Designing a minibinder against a bacterial XRE family transcriptional regulator

The target was an XRE family transcriptional regulator from bacteria.

Target sequence: MNIRRFDIAEYLDSEEMIAAYLSSVLEDGSAEEFIAALGDVARARGISELAEKTGLGRESLYKTLSGNSKPRFDTVLKIARGLGLELSLTAHV

Starting binder sequence: SERQIRMIERLEELIAMMEEKLRQALAAFKMPKTEEVLERMRQLIKDYKADLDEFESIINQDPDVYELYKKDFAGLMFAYEILEKLLALKKAQ

Structure prediction before any mutation:
Amino acid sequence: MNIRRFDIAEYLDSEEMIAAYLSSVLEDGSAEEFIAALGDVARARGISELAEKTGLGRESLYKTLSGNSKPRFDTVLKIARGLGLELSLTAHV
Amino acid sequence: SERQIRMIERLEELIAMMEEKLRQALAAFKMPKTEEVLERMRQLIKDYKADLDEFESIINQDPDVYELYKKDFAGLMFAYEILEKLLALKKAQ
């Protein structure tokens, strides 16, 4: 019997899905979980392309996206924008 | 045991069913917004939730089965949250 594993990263093939994934992590998860989720997305999209778009080194990206780091918020913004995302805030009514 | 094997076989079937619904919902999300597309997404999400509820019911019957599938269940629940967000995004288009 072959036990199959469900992996959400296989479905991260569009900016809309990426945004939904990351938004869901932000809503329910810790900062560390969000950084790990960015890593999942970066792996799915390509670290070299992200490095080019952000101006960050590939080694810096691997270290930042390990889930064990505490990156500066400006670094997080650069990575999100390099993935084709815009961050916005919505007030609850 | 034979009972555990039947549980695992059903769980593997449910994962495949939920993955197909996820793929179809993502494909519908990419289509132009129409009431037909919204209703299709809504129905897919409803059917996904029914499969997810059955999955949960089965893994809770046996601690060994639960331990084997708890990470898959968490991933499948997370995908449900993403589907709900995609429907909301589609309505707002």

Every structure and binding outcome described here was predicted by computer, and none was measured in an experiment.

1. The first variant made two swaps, E19K and L76V, in the starting binder, which served as the initial template. It ranked lower. On the binder's first helix, E19 had formed a salt bridge with target R4 and a hydrogen bond with target Y11. Both it and L76, on the third helix, had rested against target F6. Reversing a charge beside an arginine and shortening a hydrophobic side chain could each have hurt, but the variant could not be placed reliably on the target, so the cause stayed uncertain.

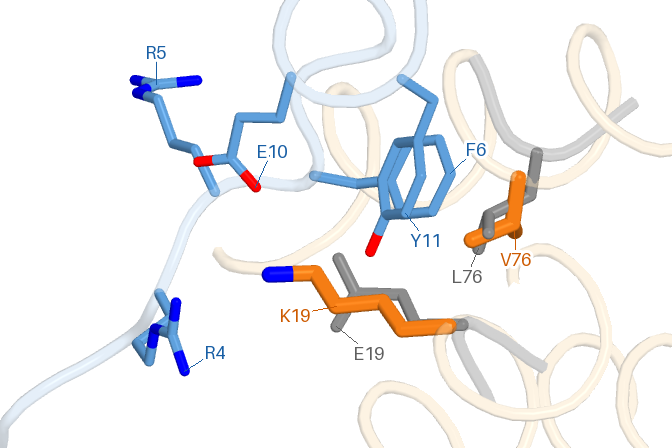
E19K and L76V near target R4, R5, F6, E10 and Y11, with old side chains in gray, new ones in orange and target residues in blue. Throughout, dashed lines are the polar contacts of just the one model drawn; some don't hold up in repeat predictions, and the text doesn't count them.

2. With E81K, on the third helix, the modelled interaction got much stronger. The original glutamate had sat close to target D28, putting two negative charges together. Lysine formed a salt bridge with that aspartate and also lay against target S24. Turning a repulsion into an attraction probably explained the size of the gain. This variant became the template.

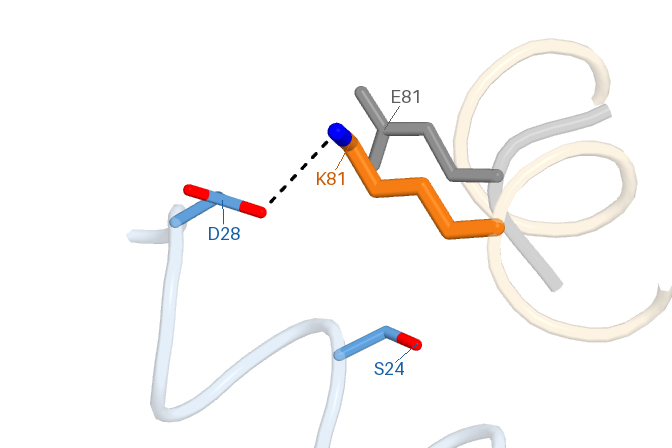
E81K beside target S24 and D28.

3. Swapping I15V on the first helix and A74T on the third raised predicted affinity. I15 had leaned on target R4, whereas the shorter valine found no lasting partner. A74 had made no consistent contact, and threonine only grazed target E33. Elsewhere, binder F78 reached target D28, while a few other contacts loosened. These small shifts did not clearly explain the gain or assign it to either swap. Both were carried forward.

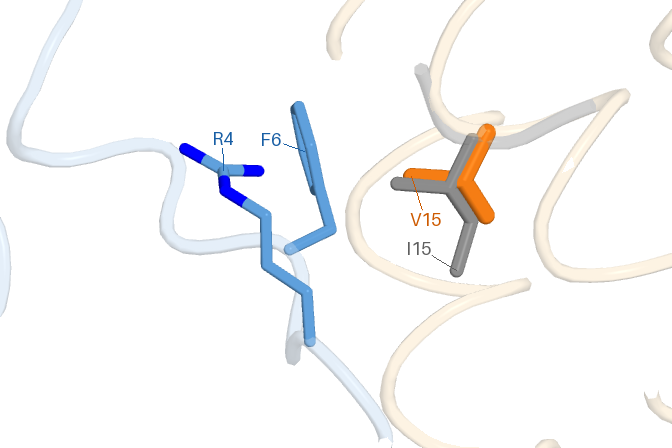
I15V with target R4 and F6.

4. The pair I8R and A79G ranked below the template. Binder I8, on the first helix, had contacted target M1, and arginine traded that for a glancing touch on target I3. On the third helix, A79 had brushed target F6 and I8, which glycine no longer did. Lost hydrophobic contact may have mattered, as may glycine's tendency to destabilize a helix. Neither swap was kept.

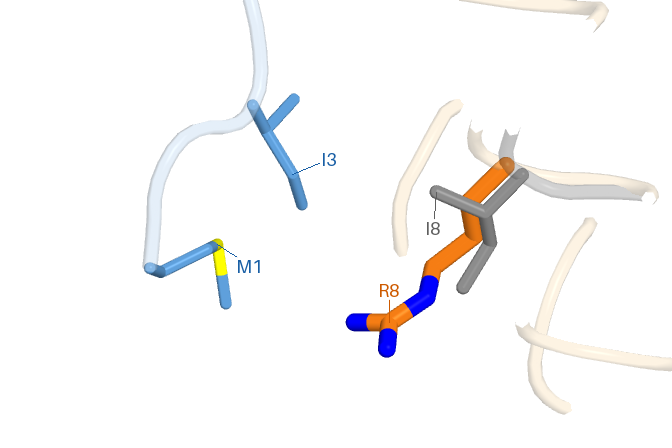
I8R near target M1 and I3.

5. F78R and I82E put charges at two hydrophobic positions on the third helix, and the modelled interaction weakened. F78 had covered target Y21, S24, V25 and D28. Arginine kept much of that footprint and added salt bridges to target D28 and E33. E82 stayed against target I8, A20 and Y21, as isoleucine had, and gained a hydrogen bond to the backbone of Y21. One plausible reading was that stripping water from charged groups on this largely nonpolar surface cost more than the new bonds returned. The template stayed as it was.

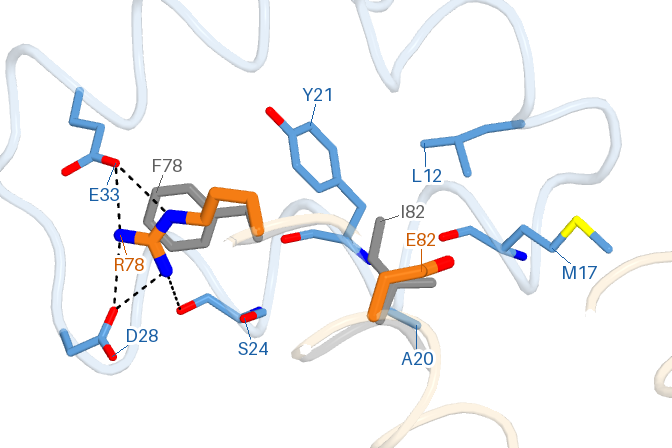
F78R and I82E among target residues including A20, Y21, S24, D28 and E33.

6. Combining E19L with T74I sent predicted affinity far lower. Leucine still lay against target F6 and Y11, but it could make neither the glutamate's salt bridge to target R4 nor its hydrogen bond to Y11. At binder position 74, isoleucine gave up only a faint contact with target E33. The lost polar bonds looked the likelier cause, although this pair alone could not establish that. Both swaps were dropped.

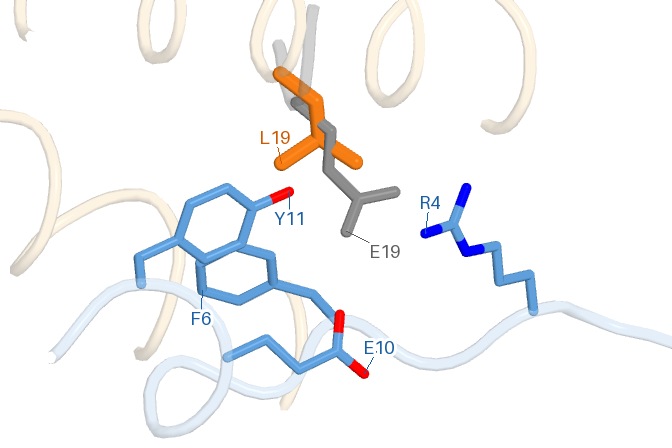
E19L with target R4, F6, E10 and Y11.

7. E19L on its own ranked far below the template, showing that this swap was enough for a large loss. Again the contact with target F6 and Y11 survived, while the salt bridge and hydrogen bond disappeared. Removing the glutamate also removed a like-charge pairing with target E10, but any relief was apparently outweighed. The site seemed to need a polar partner as well as a side chain that filled the space, and binder E19 stayed.

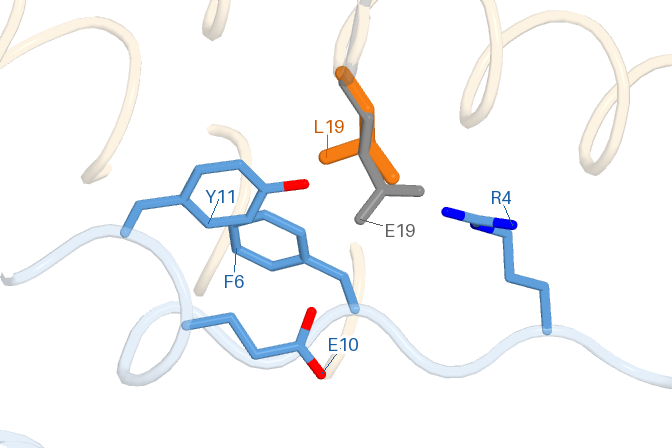
The single swap E19L beside target R4, F6, E10 and Y11.

8. After Y69R and A79E, both on the third helix, the modelled interaction was much weaker. Arginine preserved the tyrosine's contact with target I3 and added a hydrogen bond to the backbone of target M1. E79 formed a salt bridge with target R4, where alanine had lightly touched target F6 and I8. However, the binder shifted on the target, and target Y11 lost both its hydrogen bond with binder E19 and its contact with binder L22. A larger, charged residue at position 79 may have been incompatible with the earlier fit, though neither swap was tested alone. The variant was set aside.

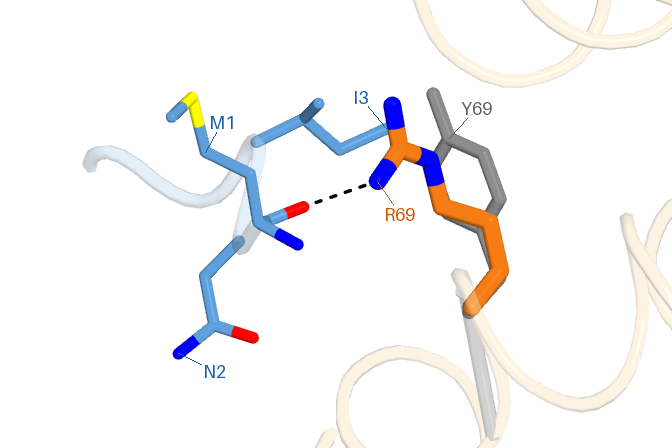
Y69R near target M1, N2 and I3, with the old binder superimposed on the new pose.

9. The single swap K85I lowered predicted affinity. From the third helix, lysine had stretched along target A20, S23 and S24 and ended in a salt bridge with target E27. Of those partners, isoleucine retained only A20. Lysine probably suited the position because its long carbon chain could follow the target helix while its charged tip reached the acid. K85 remained in the template.

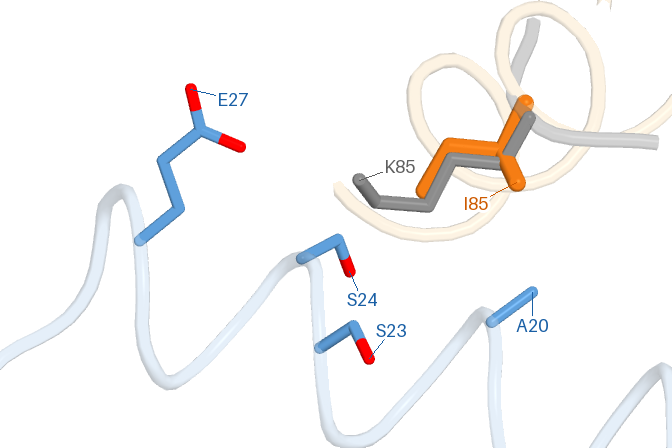
K85I alongside target A20, S23, S24 and E27.

10. A variant carrying I5T and E19L ranked far lower. I5, near the start of the first helix, had only skimmed target M1, and threonine made no regular contact. L19 once more lacked the polar bonds to target R4 and Y11. Since E19L had already caused a large drop alone, the result said little about I5T. Neither was adopted.

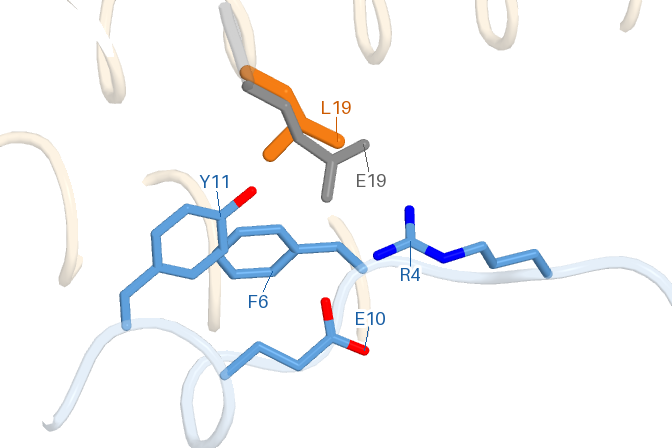
E19L surrounded by target R4, F6, E10 and Y11.

11. R23S and L26A shortened two side chains on the first helix and left predicted affinity essentially unchanged. Serine, like the arginine before it, made only marginal contact with target Y11. Alanine lost the leucine's contacts with target Y11 and M17. Meanwhile, binder I82 and L86 picked up M17, and binder A79 settled against target F6, which may have compensated. The template kept R23 and L26.

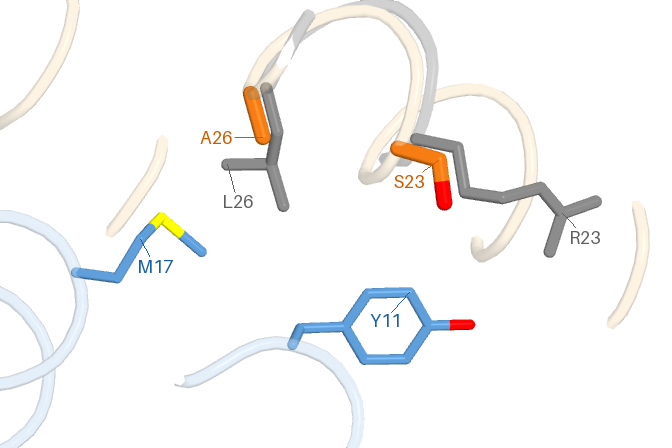
L26A and R23S opposite target Y11 and M17.

12. With K81R and I82S, neighbors on the third helix, the modelled interaction got stronger. Arginine maintained the salt bridge to target D28, though it lost the lysine's contact with target S24. I82 had touched target I8, A20 and Y21, while the smaller serine sat against target M17 and A20. Binder L86 also gained contacts with those last two residues, and binder R23 closed onto target Y11. Less bulk at position 82 may have let the helices fit together better, but the two swaps were never separated. Both entered the template.

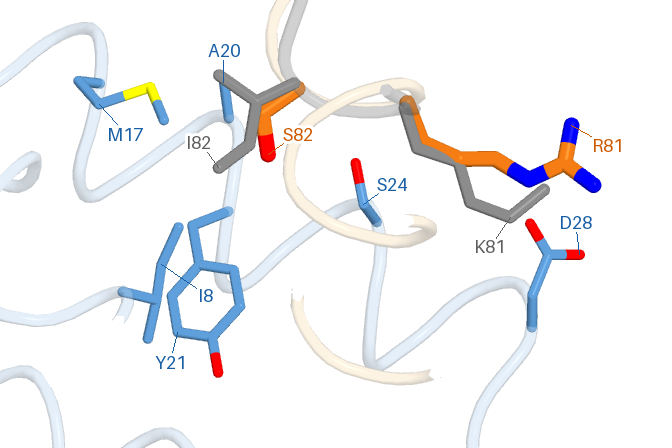
I82S and K81R with target I8, M17, A20, Y21, S24 and D28.

13. R23H together with F78L ranked about level with the new template. Histidine had only a slight hold on target Y11, where arginine had made fuller contact. Leucine preserved the phenylalanine's contacts with target Y21, S24 and V25 but not D28, and binder S82 gained a hydrogen bond to target S24. An aromatic ring thus seemed dispensable at position 78 when another hydrophobic group took its place. The swaps were not retained.

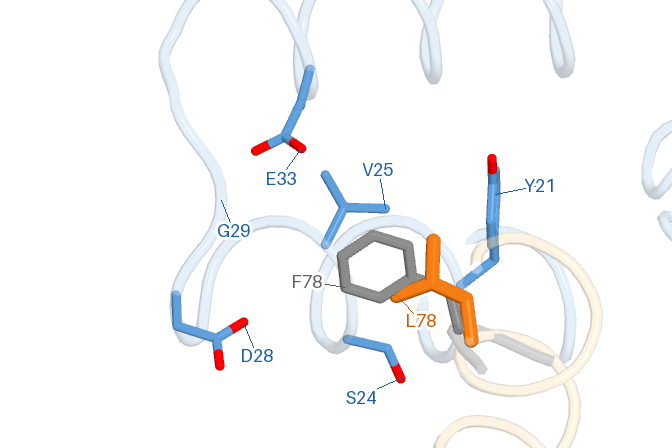
F78L near target Y21, S24, V25, D28, G29 and E33.

14. Predicted affinity fell with L22Y, on the first helix. Leucine had nestled against target F6 and Y11, and tyrosine extended that reach to target I8 and M17. Across the interface, however, binder F78 lost its close fit against target Y21 and S24, though it gained a backbone hydrogen bond to S24 and a contact with target E33. Binder S82 also let go of target M17. The larger ring may have won its extra contacts by disturbing the third helix, and L22 was left in place.

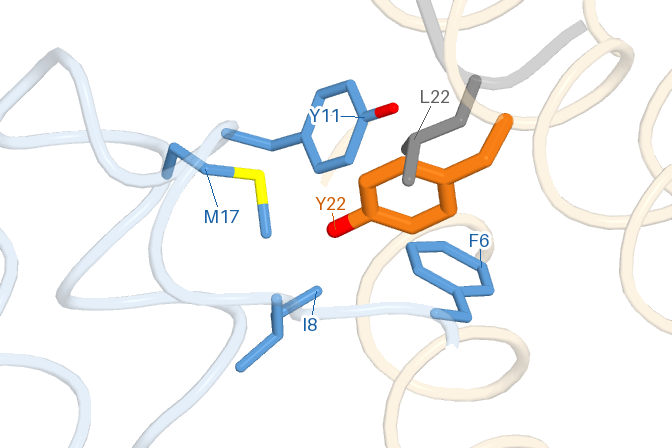
L22Y among target F6, I8, Y11 and M17.

15. The swaps T34S and L68F made no appreciable difference to the modelled interaction. Binder position 34 lay in a loop and did not engage the target with either side chain. On the third helix, L68 had also lacked a steady partner, whereas phenylalanine reached target I3 and R5 and made a backbone hydrogen bond to R5. These additions near the target's N-terminus brought no evident benefit, and the template was unchanged.

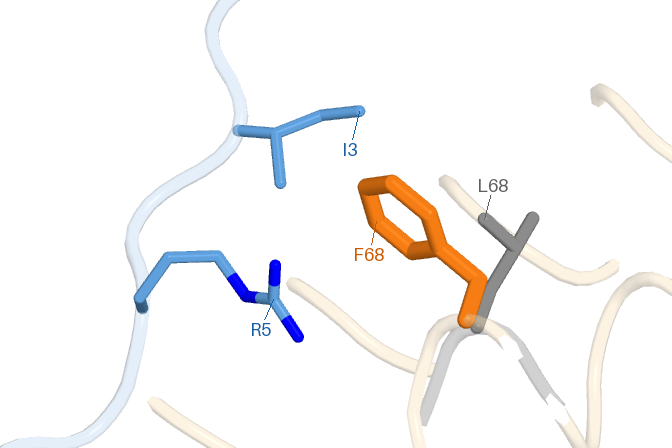
L68F beside target I3 and R5.

16. E9A paired with F78Y ranked about the same as the template. Position 9, on the first helix, had no persistent target contact before or after the swap. Tyrosine at position 78 covered target Y21, S24 and V25 while losing D28, much as leucine had. This suggested that covering the patch mattered more than the exact shape of the side chain. Neither swap was carried forward.

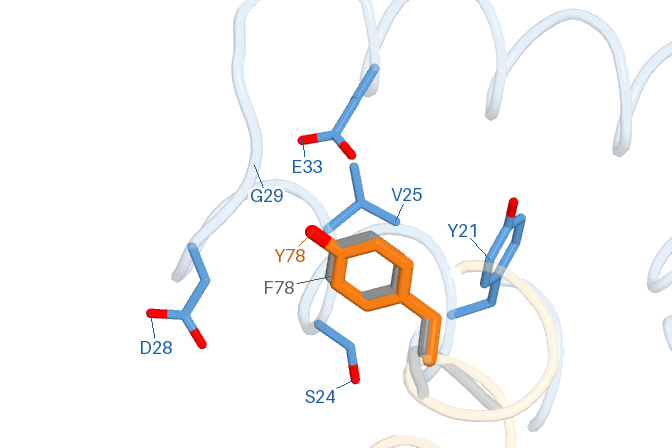
F78Y with target Y21, S24, V25, D28, G29 and E33.

17. Predicted affinity held steady with E19D and K30R, two charge-preserving swaps on the first helix. Aspartate kept the hydrogen bond to target Y11, gave up contact with target F6, and made a salt bridge to target R4 that glutamate lacked in this template. R30 paired with target D13 just as lysine had. Compared with the leucine variants, this suggested that an acidic hydrogen bond acceptor mattered more than chain length at position 19. The template stood.

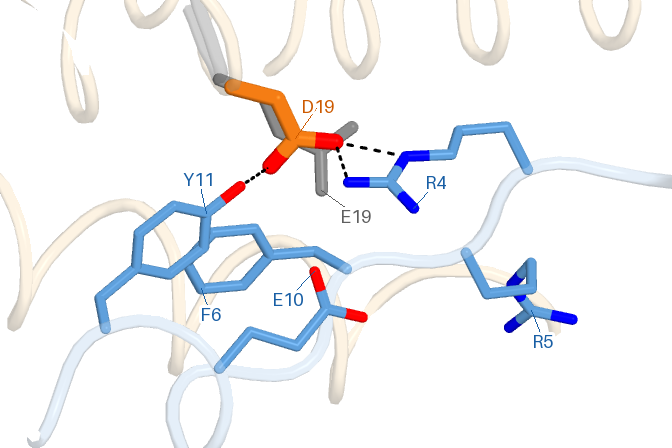
E19D near target R4, R5, F6, E10 and Y11.

18. F78L and L89D, both on the third helix, left the ranking roughly where it was. L78 again held target Y21, S24 and V25 without reaching D28. L89 had touched target E16, and aspartate lost that contact, as might be expected of two acids. Binder R81 and S82 both gained contacts with target S24, so the loss was perhaps either minor or offset. These swaps were not kept.

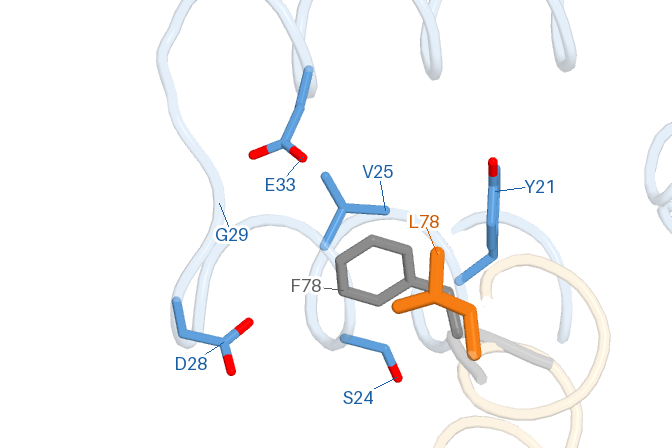
F78L facing target Y21, S24, V25, D28, G29 and E33.

The best design overall was variant 12, which ranked far higher than the start and had a confidently predicted interface. It differed from the starting binder by I15V, A74T, E81R and I82S.

Final binder sequence: SERQIRMIERLEELVAMMEEKLRQALAAFKMPKTEEVLERMRQLIKDYKADLDEFESIINQDPDVYELYKKDFTGLMFAYRSLEKLLALKKAQ

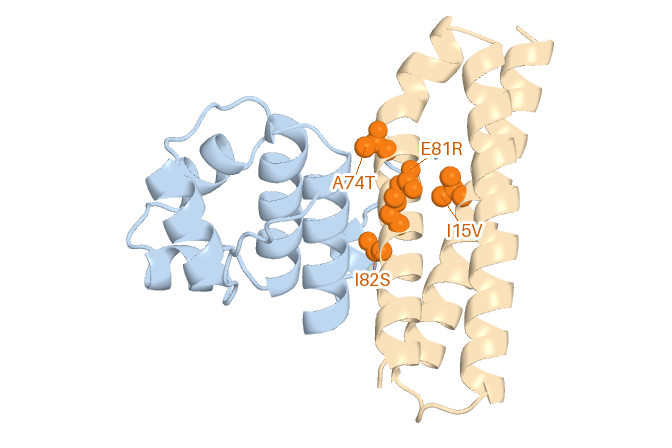
The final complex, with the target in pale blue, the binder in pale orange and side chains that differ from the start as orange spheres.

The predictions favored a binder whose first and third helices carried hydrophobic contacts flanked by well-matched charges. The clearest preferences were for lysine or arginine at binder position 81, opposite target D28, and for glutamate or aspartate at position 19, hydrogen bonded to target Y11 and close to target R4. Lysine was favored at position 85, where it reached target E27, and either lysine or arginine at position 30 paired with target D13.

Between those charges, the favored designs placed leucine at binder position 22 against target F6 and Y11, with binder L76 and A79 also meeting F6. Phenylalanine, leucine or tyrosine served at position 78, over target Y21 and V25. A small serine at position 82 did well alongside binder R81, while positions 23, 26 and 89 appeared more forgiving.

The predictions argued against an acid at binder position 81, leucine at 19, tyrosine at 22 and isoleucine at 85. On the less direct evidence of paired swaps, they also disfavored lysine at 19, glycine at 79, and charged residues at 78, 79 and 82, even when those formed new salt bridges or hydrogen bonds.